# Redesigning a minibinder against a Flavobacterium cation-binding protein

The target is a cation-binding protein from Flavobacterium.

Target sequence: MNLEKTLIKKENLGNLEKVLNSLHSDHQHSLELCWAIRVGIKQKIDPDRIKNYADWYYSNELAAHFEMEKEHIFPILGMENELVKKALTLQRKIKKHFTKNILIEKSLSRIEEDLEILIRFEERNIFAFIRNKMPSNQIIASLKNYSPEPNSQQWNDRFWQ

Starting binder: MSGITLEELYDLWHANREFRFERRASLRENLPGDDWVDTFMEFQPSNDAIDDAIEALIEELLQ

Predicted starting complex, target first:
Amino acid sequence: MNLEKTLIKKENLGNLEKVLNSLHSDHQHSLELCWAIRVGIKQKIDPDRIKNYADWYYSNELAAHFEMEKEHIFPILGMENELVKKALTLQRKIKKHFTKNILIEKSLSRIEEDLEILIRFEERNIFAFIRNKMPSNQIIASLKNYSPEPNSQQWNDRFWQ
Amino acid sequence: MSGITLEELYDLWHANREFRFERRASLRENLPGDDWVDTFMEFQPSNDAIDDAIEALIEELLQ
């Protein structure tokens, strides 16, 4: 039975690594949004064009990404963990900026900054630590049903290129 | 509109935005790896308070 325990442990670590790699791929798309906002503001692109891309990205990728992390990833460290609390605070700030209807260029600038910081913080201070942890059986069960699919849609108005 | 115009507030906001971006870039250049992230996060509450104040003044003038 030592072999069975070893195979289950190896399968569980493989499932976690697959999920973290999928989230890392999401982070690259988020960093592209950050870059697009930066370029758009600097080159004085119409803020509505930038906002349209940001809102599309939030609705199609980012909102689900935040929910996935809150439901399945952050509990690995625990919801009272200080690193998790910092990430959740940044997620709330970012969500709040998406709801702004005036001073769009300012809210976009805050989104760009907070989103990059959140991604770098998560990769450095959350994902790196949980890659080697043994999640609880409950967390492992929730991860087995996760089936990450890349967003195949592309944004057409690529003003930053 | 005593003392400051919307144009002046927008100019101040743009200047502050460029300052925050340059600060991020400077920290990234001068600290190893991603250490700059932790340092930048320590200053965010103060920087956010400045941005909030500018935004509140602009919103007041737009009423």
């Amino acid at each position: 039975m030592n072999l069975e325990k070893t195979l289950i442990k190896k399968e569980n670590l493989g499932n976690l690594e697959k999920v973290l790699n999928s989230l890392h791929s999401d982070h690259q798309h988020s960093l592209e949004l950050c870059w697009a906002i930066r370029v758009g503001i600097k080159q004085k692109i119409d803020p509505d064009r930038i906002k349209n891309y940001a809102d599309w990205y939030y609705s199609n990728e980012l909102a689900a990404h935040f929910e996935m992390e809150k439901e399945h990833i952050f509990p690995i460290l625990g919801m009272e963990n200080e690193l998790v609390k910092k990430a959740l605070t940044l997620q709330r700030k970012i969500k709040k900026h998406f709801t702004k209807n005036i001073l769009i260029e300012k809210s976009l600038s805050r989104i760009e900054e907070d989103l990059e910081i959140l991604i770098r913080f998560e990769e450095r201070n959350i994902f790196a630590f949980i890659r080697n942890k043994m999640p609880s059986n409950q967390i492992i069960a929730s991860l087995k049903n996760y089936s990450p699919e890349p967003n195949s849609q592309q944004w057409n108005d690529r003003f930053w290129q | 509109m005593s003392g400051i115009t919307l144009e002046e507030l927008y100019d101040l906001w743009h200047a502050n935005r460029e300052f925050r971006f340059e600060r991020r870039a400077s920290l990234r250049e001068n600290l190893p790896g991603d250490d700059w992230v932790d340092t930048f996060m320590e200053f965010q509450p103060s920087n956010d308070a400045i941005d909030d104040a500018i935004e509140a003044l602009i919103e007041e003038l737009l009423q």

All structures and effects on binding described here are computed predictions, and none has been tested experimentally.

## Step 1: R28M and D35E

With R28M in helix 1 and D35E in helix 2, predicted binding is essentially unchanged. Methionine gives up the salt bridge to target Glu116 but also removes a positive charge near target Arg38, and these effects may offset each other. Glu35 still touches target Arg124, though without a salt bridge. The starting design remains the parent.

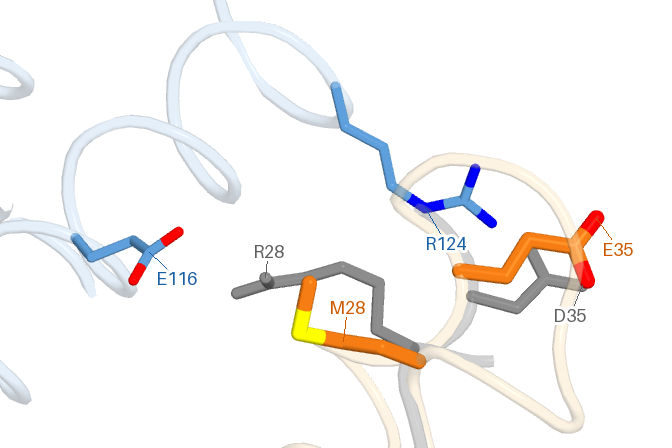
R28M and D35E beside target Glu116 and Arg124, with old side chains in gray, new ones in orange and target residues in blue. Dashes in these pictures mark polar contacts in a single prediction; the discussion ignores those that don't recur across predictions.

## Step 2: E18Q and E55A

E18Q and E55A together are predicted to be neutral and are not kept. Position 18, in helix 1, has no lasting contact before or after. In helix 2, Ala55 still touches target Lys106 but loses the contact with Leu103 and the salt bridge to Lys100. A new bridge from binder Asp52 to target Lys106 may compensate.

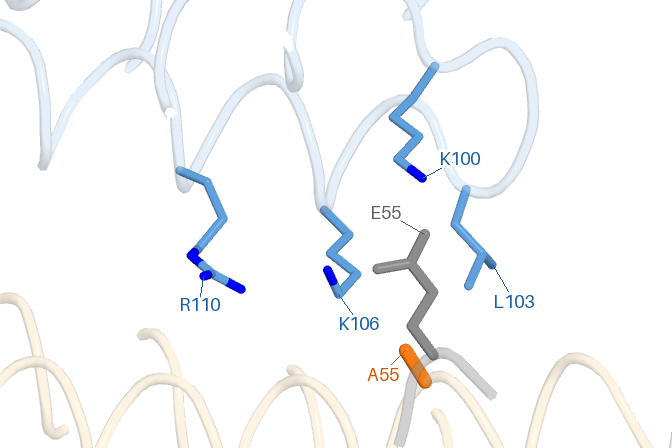
E55A with target Lys100, Leu103, Lys106 and Arg110.

## Step 3: D11A and F21Y

D11A and F21Y, both in helix 1, are predicted to improve binding, and this design becomes the parent. Position 11 makes no steady contact, and Tyr21 lies against target Arg38 as phenylalanine did. A ring with a hydroxyl may suit that charged neighbor better, but the contacts do not explain the gain or assign it to either mutation.

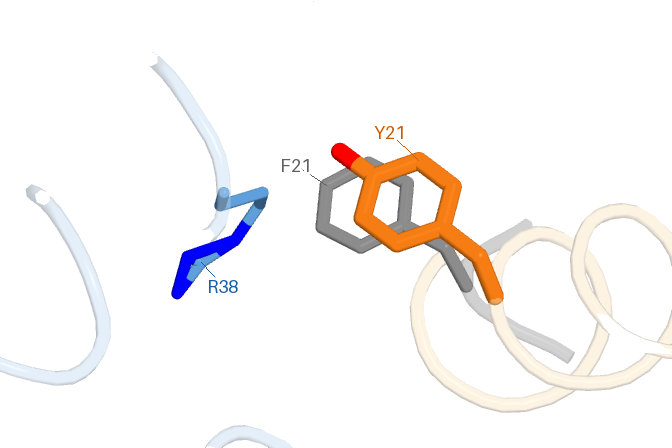
F21Y next to target Arg38.

## Step 4: R17L and R24L

The R17L and R24L variant is expected to be a far weaker binder and is dropped. In the parent's helix 1, Arg17 touches target Ser109, while Arg24 lies against target Glu113 and forms salt bridges with Glu112 and Glu116. The variant cannot be placed reliably on the target, so its contacts are unknown. Leucine, which offers neither charge nor a side-chain hydrogen bond, probably suits that acidic patch poorly.

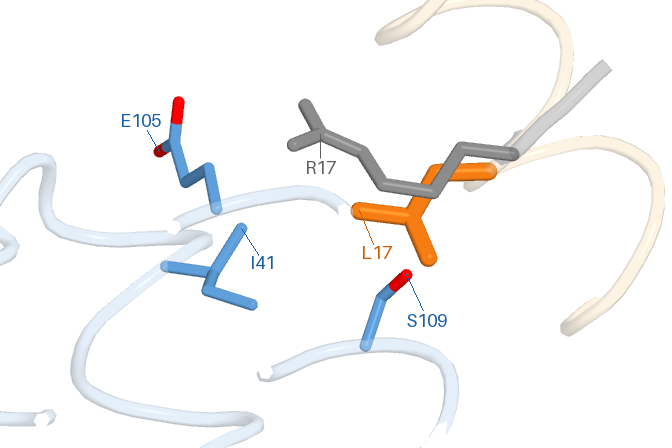
R17L with target Ile41, Glu105 and Ser109.

## Step 5: Y21A and D48V

Y21A with D48V is predicted to diminish binding sharply, so the parent stays. Ala21 no longer reaches target Arg38. In helix 2, Val48 touches target Arg110 but cannot reproduce the aspartate's salt bridges to Lys93 and Arg110. Each helix loses a hold on the target, and either loss could dominate.

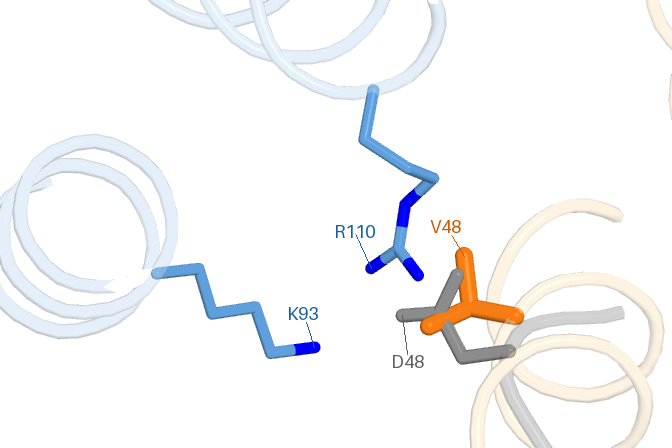
D48V beside target Lys93 and Arg110.

## Step 6: R24Y and F40V

R24Y and F40V leave predicted binding about the same and are not carried forward. Tyr24 loses the salt bridges to target Glu112 and Glu116 but hydrogen-bonds to Glu113, while binder Arg17 and Tyr21 take over at target Glu112. The acidic patch thus retains polar partners, which may explain the tolerance. In helix 2, Val40 loses target Glu113 but still meets Ile117.

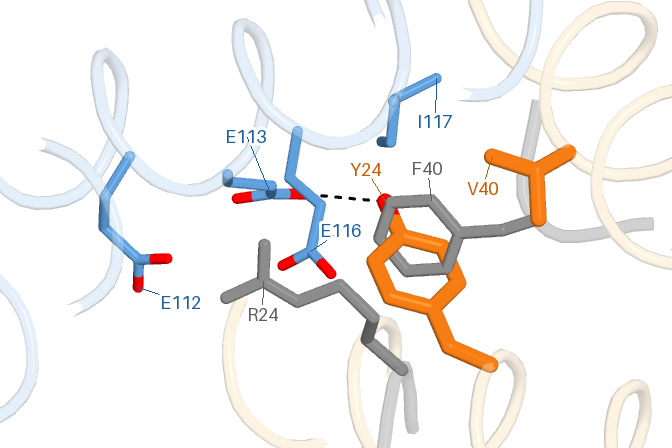
R24Y and F40V with target Glu112, Glu113, Glu116 and Ile117.

## Step 7: V37L and F40Y

The helix 2 mutations V37L and F40Y are predicted to impair binding and are discarded. Leu37 adds target Ile117 and Arg124 to its contacts with Arg120 and Phe121, and Tyr40 gains a hydrogen bond to target Glu113. However, binder Asp35 loses its bridge to target Arg124, and binder Trp36 leaves Ile117. The larger side chains may make their contacts at their neighbors' expense.

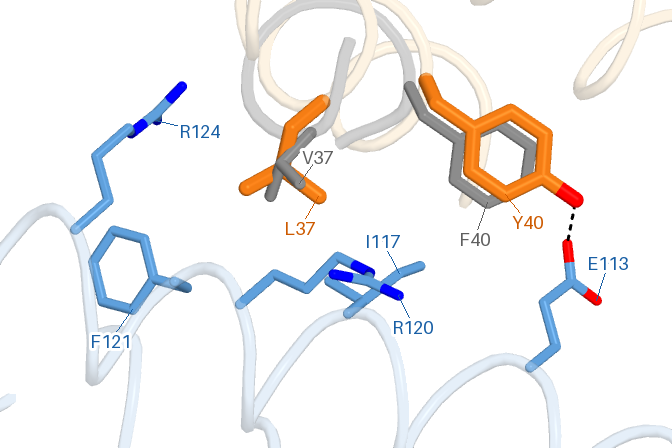
V37L and F40Y among target Glu113, Ile117, Arg120, Phe121 and Arg124.

## Step 8: F40Y and Q44H

When F40Y is paired with Q44H, predicted binding is reduced, and the parent stands. Tyr40 again hydrogen-bonds to target Glu113. One turn along, His44 keeps the glutamine's hydrogen bond to target Asp114 and reaches Leu90, but loses the bond to Glu113. Tyr40 is common to this step and the previous one, which makes it a suspect, though it is not tested alone.

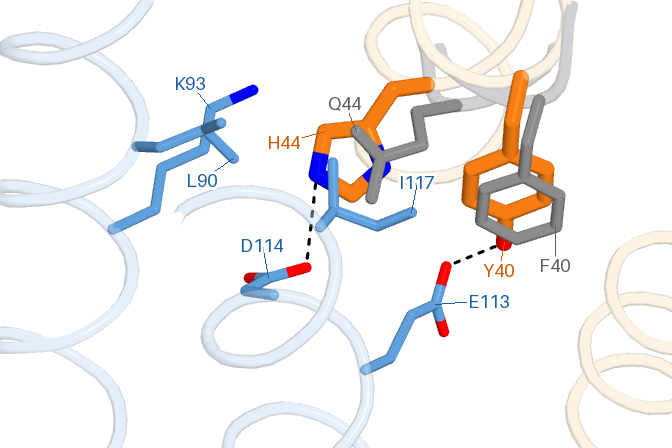
Q44H and F40Y with target Leu90, Lys93, Glu113, Asp114 and Ile117.

## Step 9: N16H and R28K

N16H and R28K, in helix 1, are predicted to boost binding, and both join D11A and F21Y in the new parent. His16, like the asparagine, has no steady partner on the target, and Lys28 preserves the salt bridge to target Glu116. Elsewhere, binder Val37 replaces Trp36 against target Ile117. These small shifts offer no clear explanation for the gain.

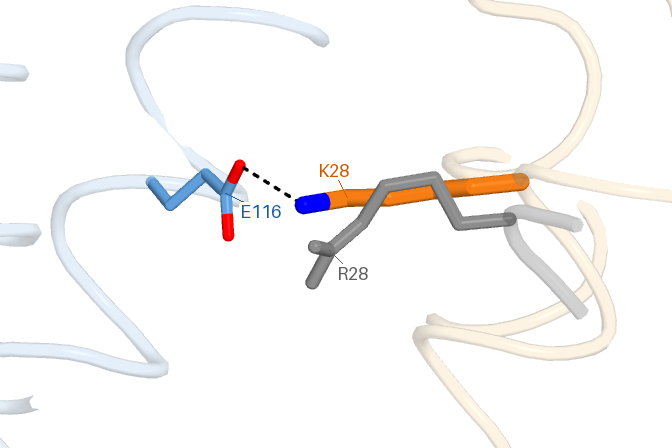
R28K opposite target Glu116.

## Step 10: T39V and Q44M

Predicted binding is unchanged by T39V and Q44M in helix 2, and neither is retained. Position 39 does not engage the target in either form. In this parent Gln44 simply rests against target Ile117, and methionine does the same, so the amide appears dispensable.

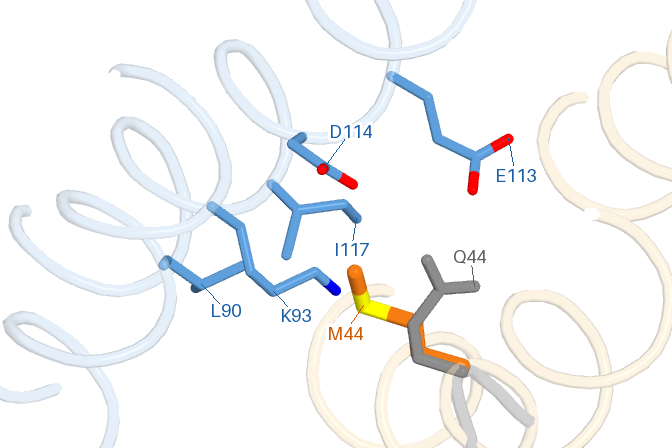
Q44M with target Leu90, Lys93, Glu113, Asp114 and Ile117.

## Step 11: R17A and S46A

The combination of R17A and S46A is predicted to be neutral, leaving the parent in place. Ala17 loses the salt bridge to target Glu105 and only grazes Ser109, while position 46 in helix 2 stays out of steady contact. Either Arg17 contributes little, or a new bridge between binder Glu18 and target Arg38 makes up for it.

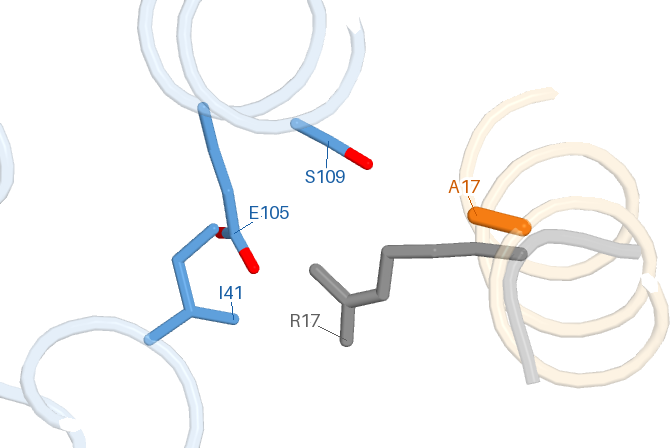
R17A near target Ile41, Glu105 and Ser109.

## Step 12: K28T and D34W

K28T and the loop mutation D34W are predicted to be strongly deleterious and are dropped. Thr28 loses the bridge to target Glu116, and Trp34 trades a bridge to target Arg120 for contact with Arg124. Binder Asp35 and Asp38 also lose their bridges to that arginine. Since step 1 tolerates losing the bridge at position 28, disruption around the acidic loop is the likelier cause.

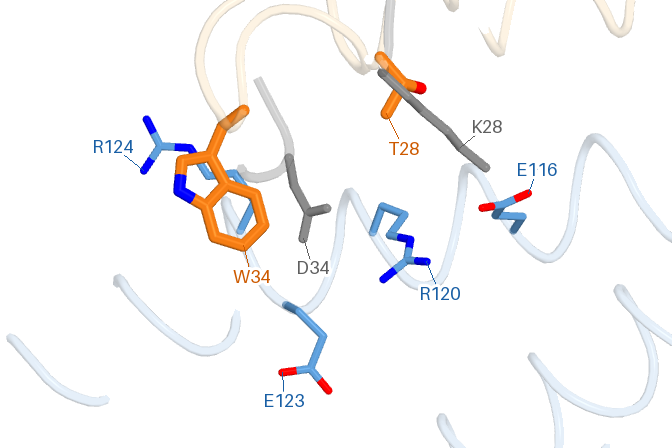
D34W and K28T with target Glu116, Arg120, Glu123 and Arg124.

## Step 13: Y21F and Q44E

With Y21F and Q44E, the design is expected to be a weaker binder and is set aside. Phe21 still lies against target Arg38. Glu44 leaves target Ile117 and forms salt bridges with Lys93 and Arg110, but sits close to the acidic Glu113 and Asp114. Repulsion may outweigh the new bridges, although undoing the tyrosine from step 3 could also contribute.

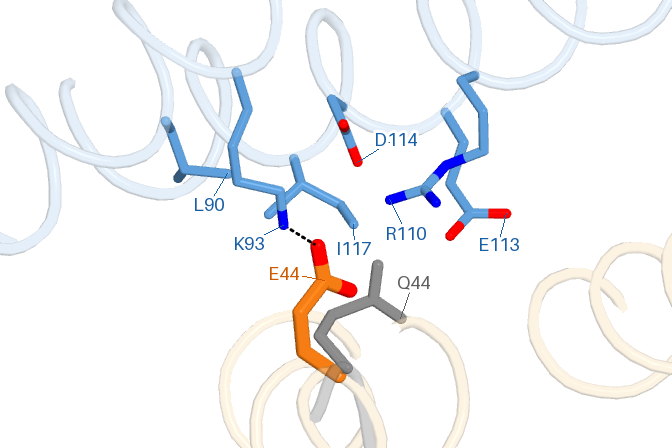
Q44E among target Leu90, Lys93, Arg110, Glu113, Asp114 and Ile117.

## Step 14: F40V and D51W

F40V and D51W, both in helix 2, have no clear effect on predicted binding and are not kept. Val40 again holds target Ile117 while losing Glu113. Trp51 gives up salt bridges to target Lys106 and Arg110 and lies against Ser109 and Arg110, where its broad ring may repay the lost charge pairing.

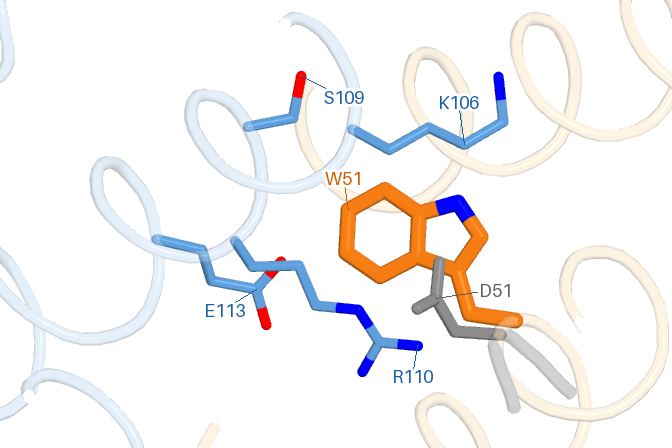
D51W with target Lys106, Ser109, Arg110 and Glu113.

## Step 15: V37E and E55Y

V37E and E55Y, toward opposite ends of helix 2, are predicted to diminish binding, so the parent remains. Glu37 gains a bridge to target Arg124 but leaves Ile117 and puts a charge against Phe121. Tyr55 still touches target Leu103 and Lys106 but loses the bridges to Lys100 and Lys106. Alanine at 55 is tolerated in step 2, which points tentatively to the carboxylate at 37 on a hydrophobic surface.

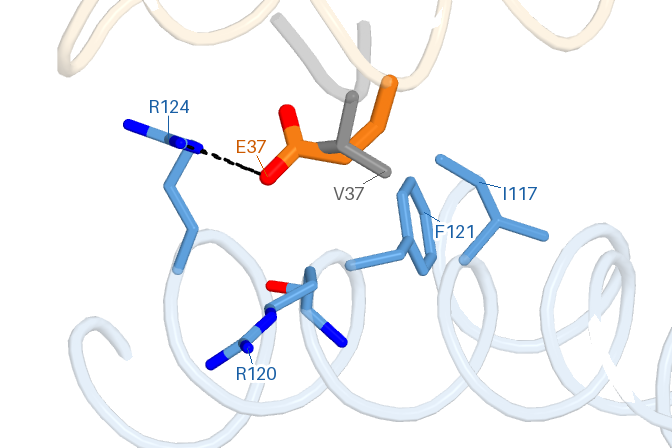
V37E beside target Ile117, Arg120, Phe121 and Arg124.

## Step 16: H14Y and Q44F

H14Y with Q44F is predicted to be neutral and is not adopted. In helix 1, His14 only brushes target Glu105, and tyrosine does little more, also skimming Ile41. Phe44 loses target Ile117 and finds no stable replacement. Binder Arg17 makes new contacts with target Ser109, Arg110 and Glu113, which may cover the loss.

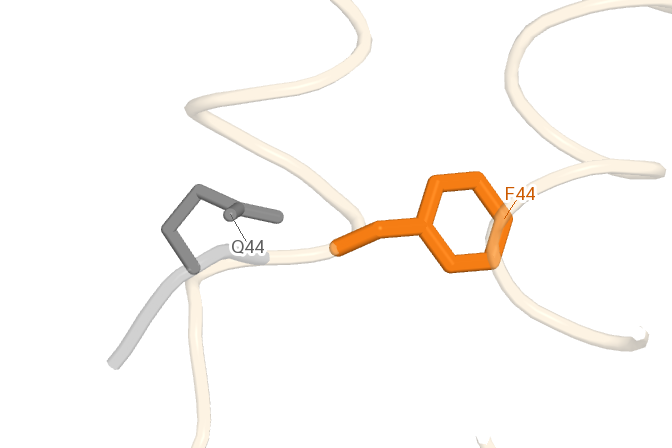
Q44F with the old binder overlaid on the new pose, and no target residue near enough to draw.

## Step 17: D38M and M41I

After D38M and M41I in helix 2, predicted binding is about unchanged, and the parent is retained. Met38 exchanges a salt bridge to target Arg124 and a hydrogen bond to Asn125 for hydrophobic contact with Phe121, apparently an even trade. Ile41 covers target Ile117 and Phe121 as methionine did.

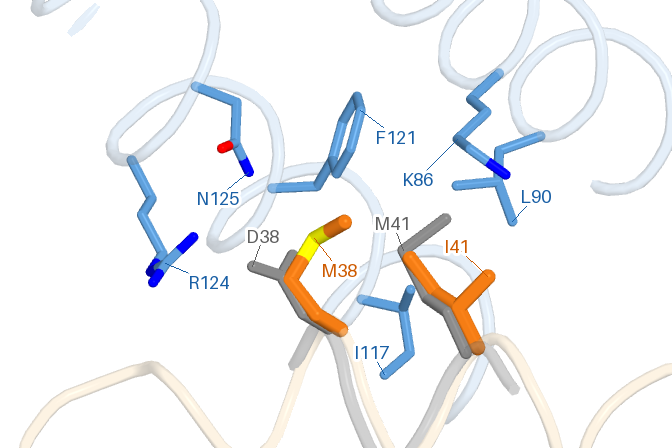
M41I and D38M with target Lys86, Leu90, Ile117, Phe121, Arg124 and Asn125.

## Step 18: Y21E and W36E

Y21E and W36E are predicted to impair binding severely and are discarded. Glu21 makes only glancing contact with target Arg38 and Lys42. Early in helix 2, Glu36 forms a salt bridge with target Arg120 in place of the tryptophan's contacts with Glu116 and Arg120, and binder Asp34, Asp35 and Asp38 all lose contacts. Complementary charge seems a poor substitute for aromatic surface at one or both sites.

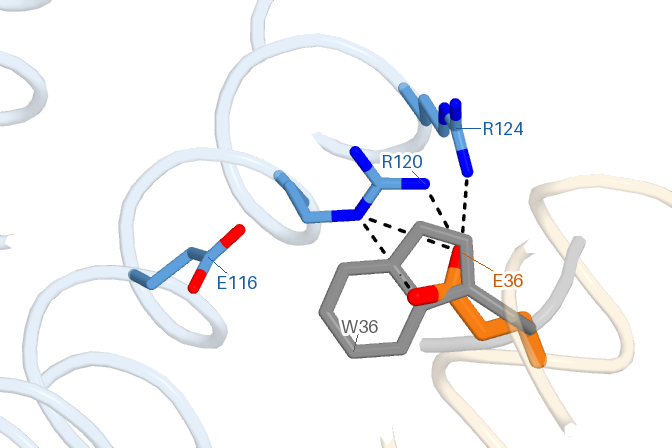
W36E near target Glu116, Arg120 and Arg124.

## Step 19: R20Y and W36Y

The R20Y and W36Y variant is expected to be a much weaker binder and is not kept. In helix 1, Tyr20 touches target Glu113 but cannot form the arginine's salt bridge. Tyr36 only skims target Glu116, Ile117 and Arg120, suggesting that the smaller ring cannot fill the tryptophan's place. Either mutation could account for the drop.

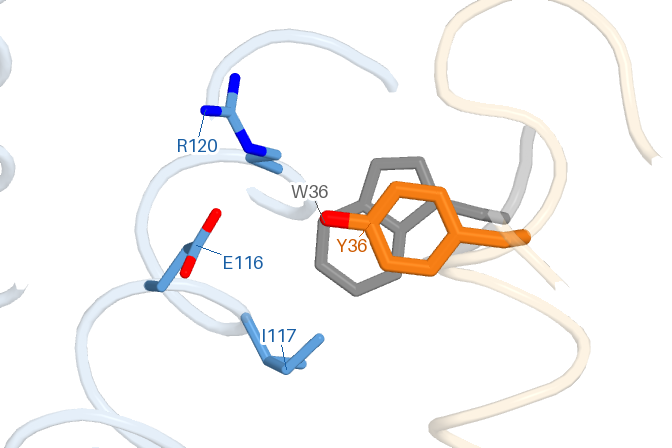
W36Y with target Glu116, Ile117 and Arg120.

## The final design and what the target wants

The best design is the parent from step 9, carrying D11A, N16H, F21Y and R28K. Its predicted binding is greatly improved over the start, and its interface is modeled with confidence.

Final binder: MSGITLEELYALWHAHREFRYERRASLKENLPGDDWVDTFMEFQPSNDAIDDAIEALIEELLQ

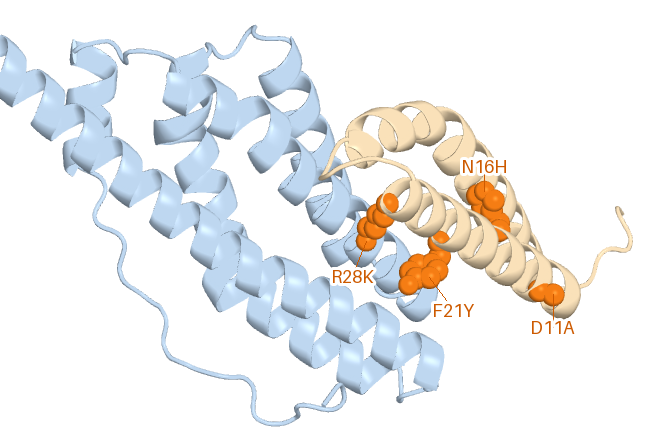
The whole final complex, with the target in pale blue, the binder in pale orange and the side chains that differ from the start as orange spheres.

Because the mutations come in pairs, the preferences of single positions are inferences. On helix 1, the predictions favor basic or hydrogen-bonding side chains facing target Glu112, Glu113 and Glu116, supplied here by Arg20, Arg24 and Lys28. They also favor an aromatic ring at 21, probably best as tyrosine, against target Arg38. Binder Tyr10, Trp13 and Ile58 cover the target around Leu103 and Lys106, but their importance is untested.

On the loop and helix 2, the predictions favor tryptophan at 36 against target Glu116 and Arg120, and nonpolar residues at 37, 40 and 41 over the target's Ile117 and Phe121 patch. Acidic residues flank this core, with binder Asp34 facing target Arg120 and binder Asp48 facing target Lys93 and Arg110. Binder positions 17, 38, 44, 51 and 55 each accept at least one quite different side chain.

The predictions argue against replacing Trp36, removing the ring at 21, putting leucine at both 17 and 24, or giving up the charges at 20, 34 and 48. Tyrosine at 40, leucine or glutamate at 37, and glutamate at 44 also appear only in designs predicted to bind more weakly. Several of those designs gain a salt bridge or hydrogen bond, so a new contact has to be weighed against what it displaces and the charges around it.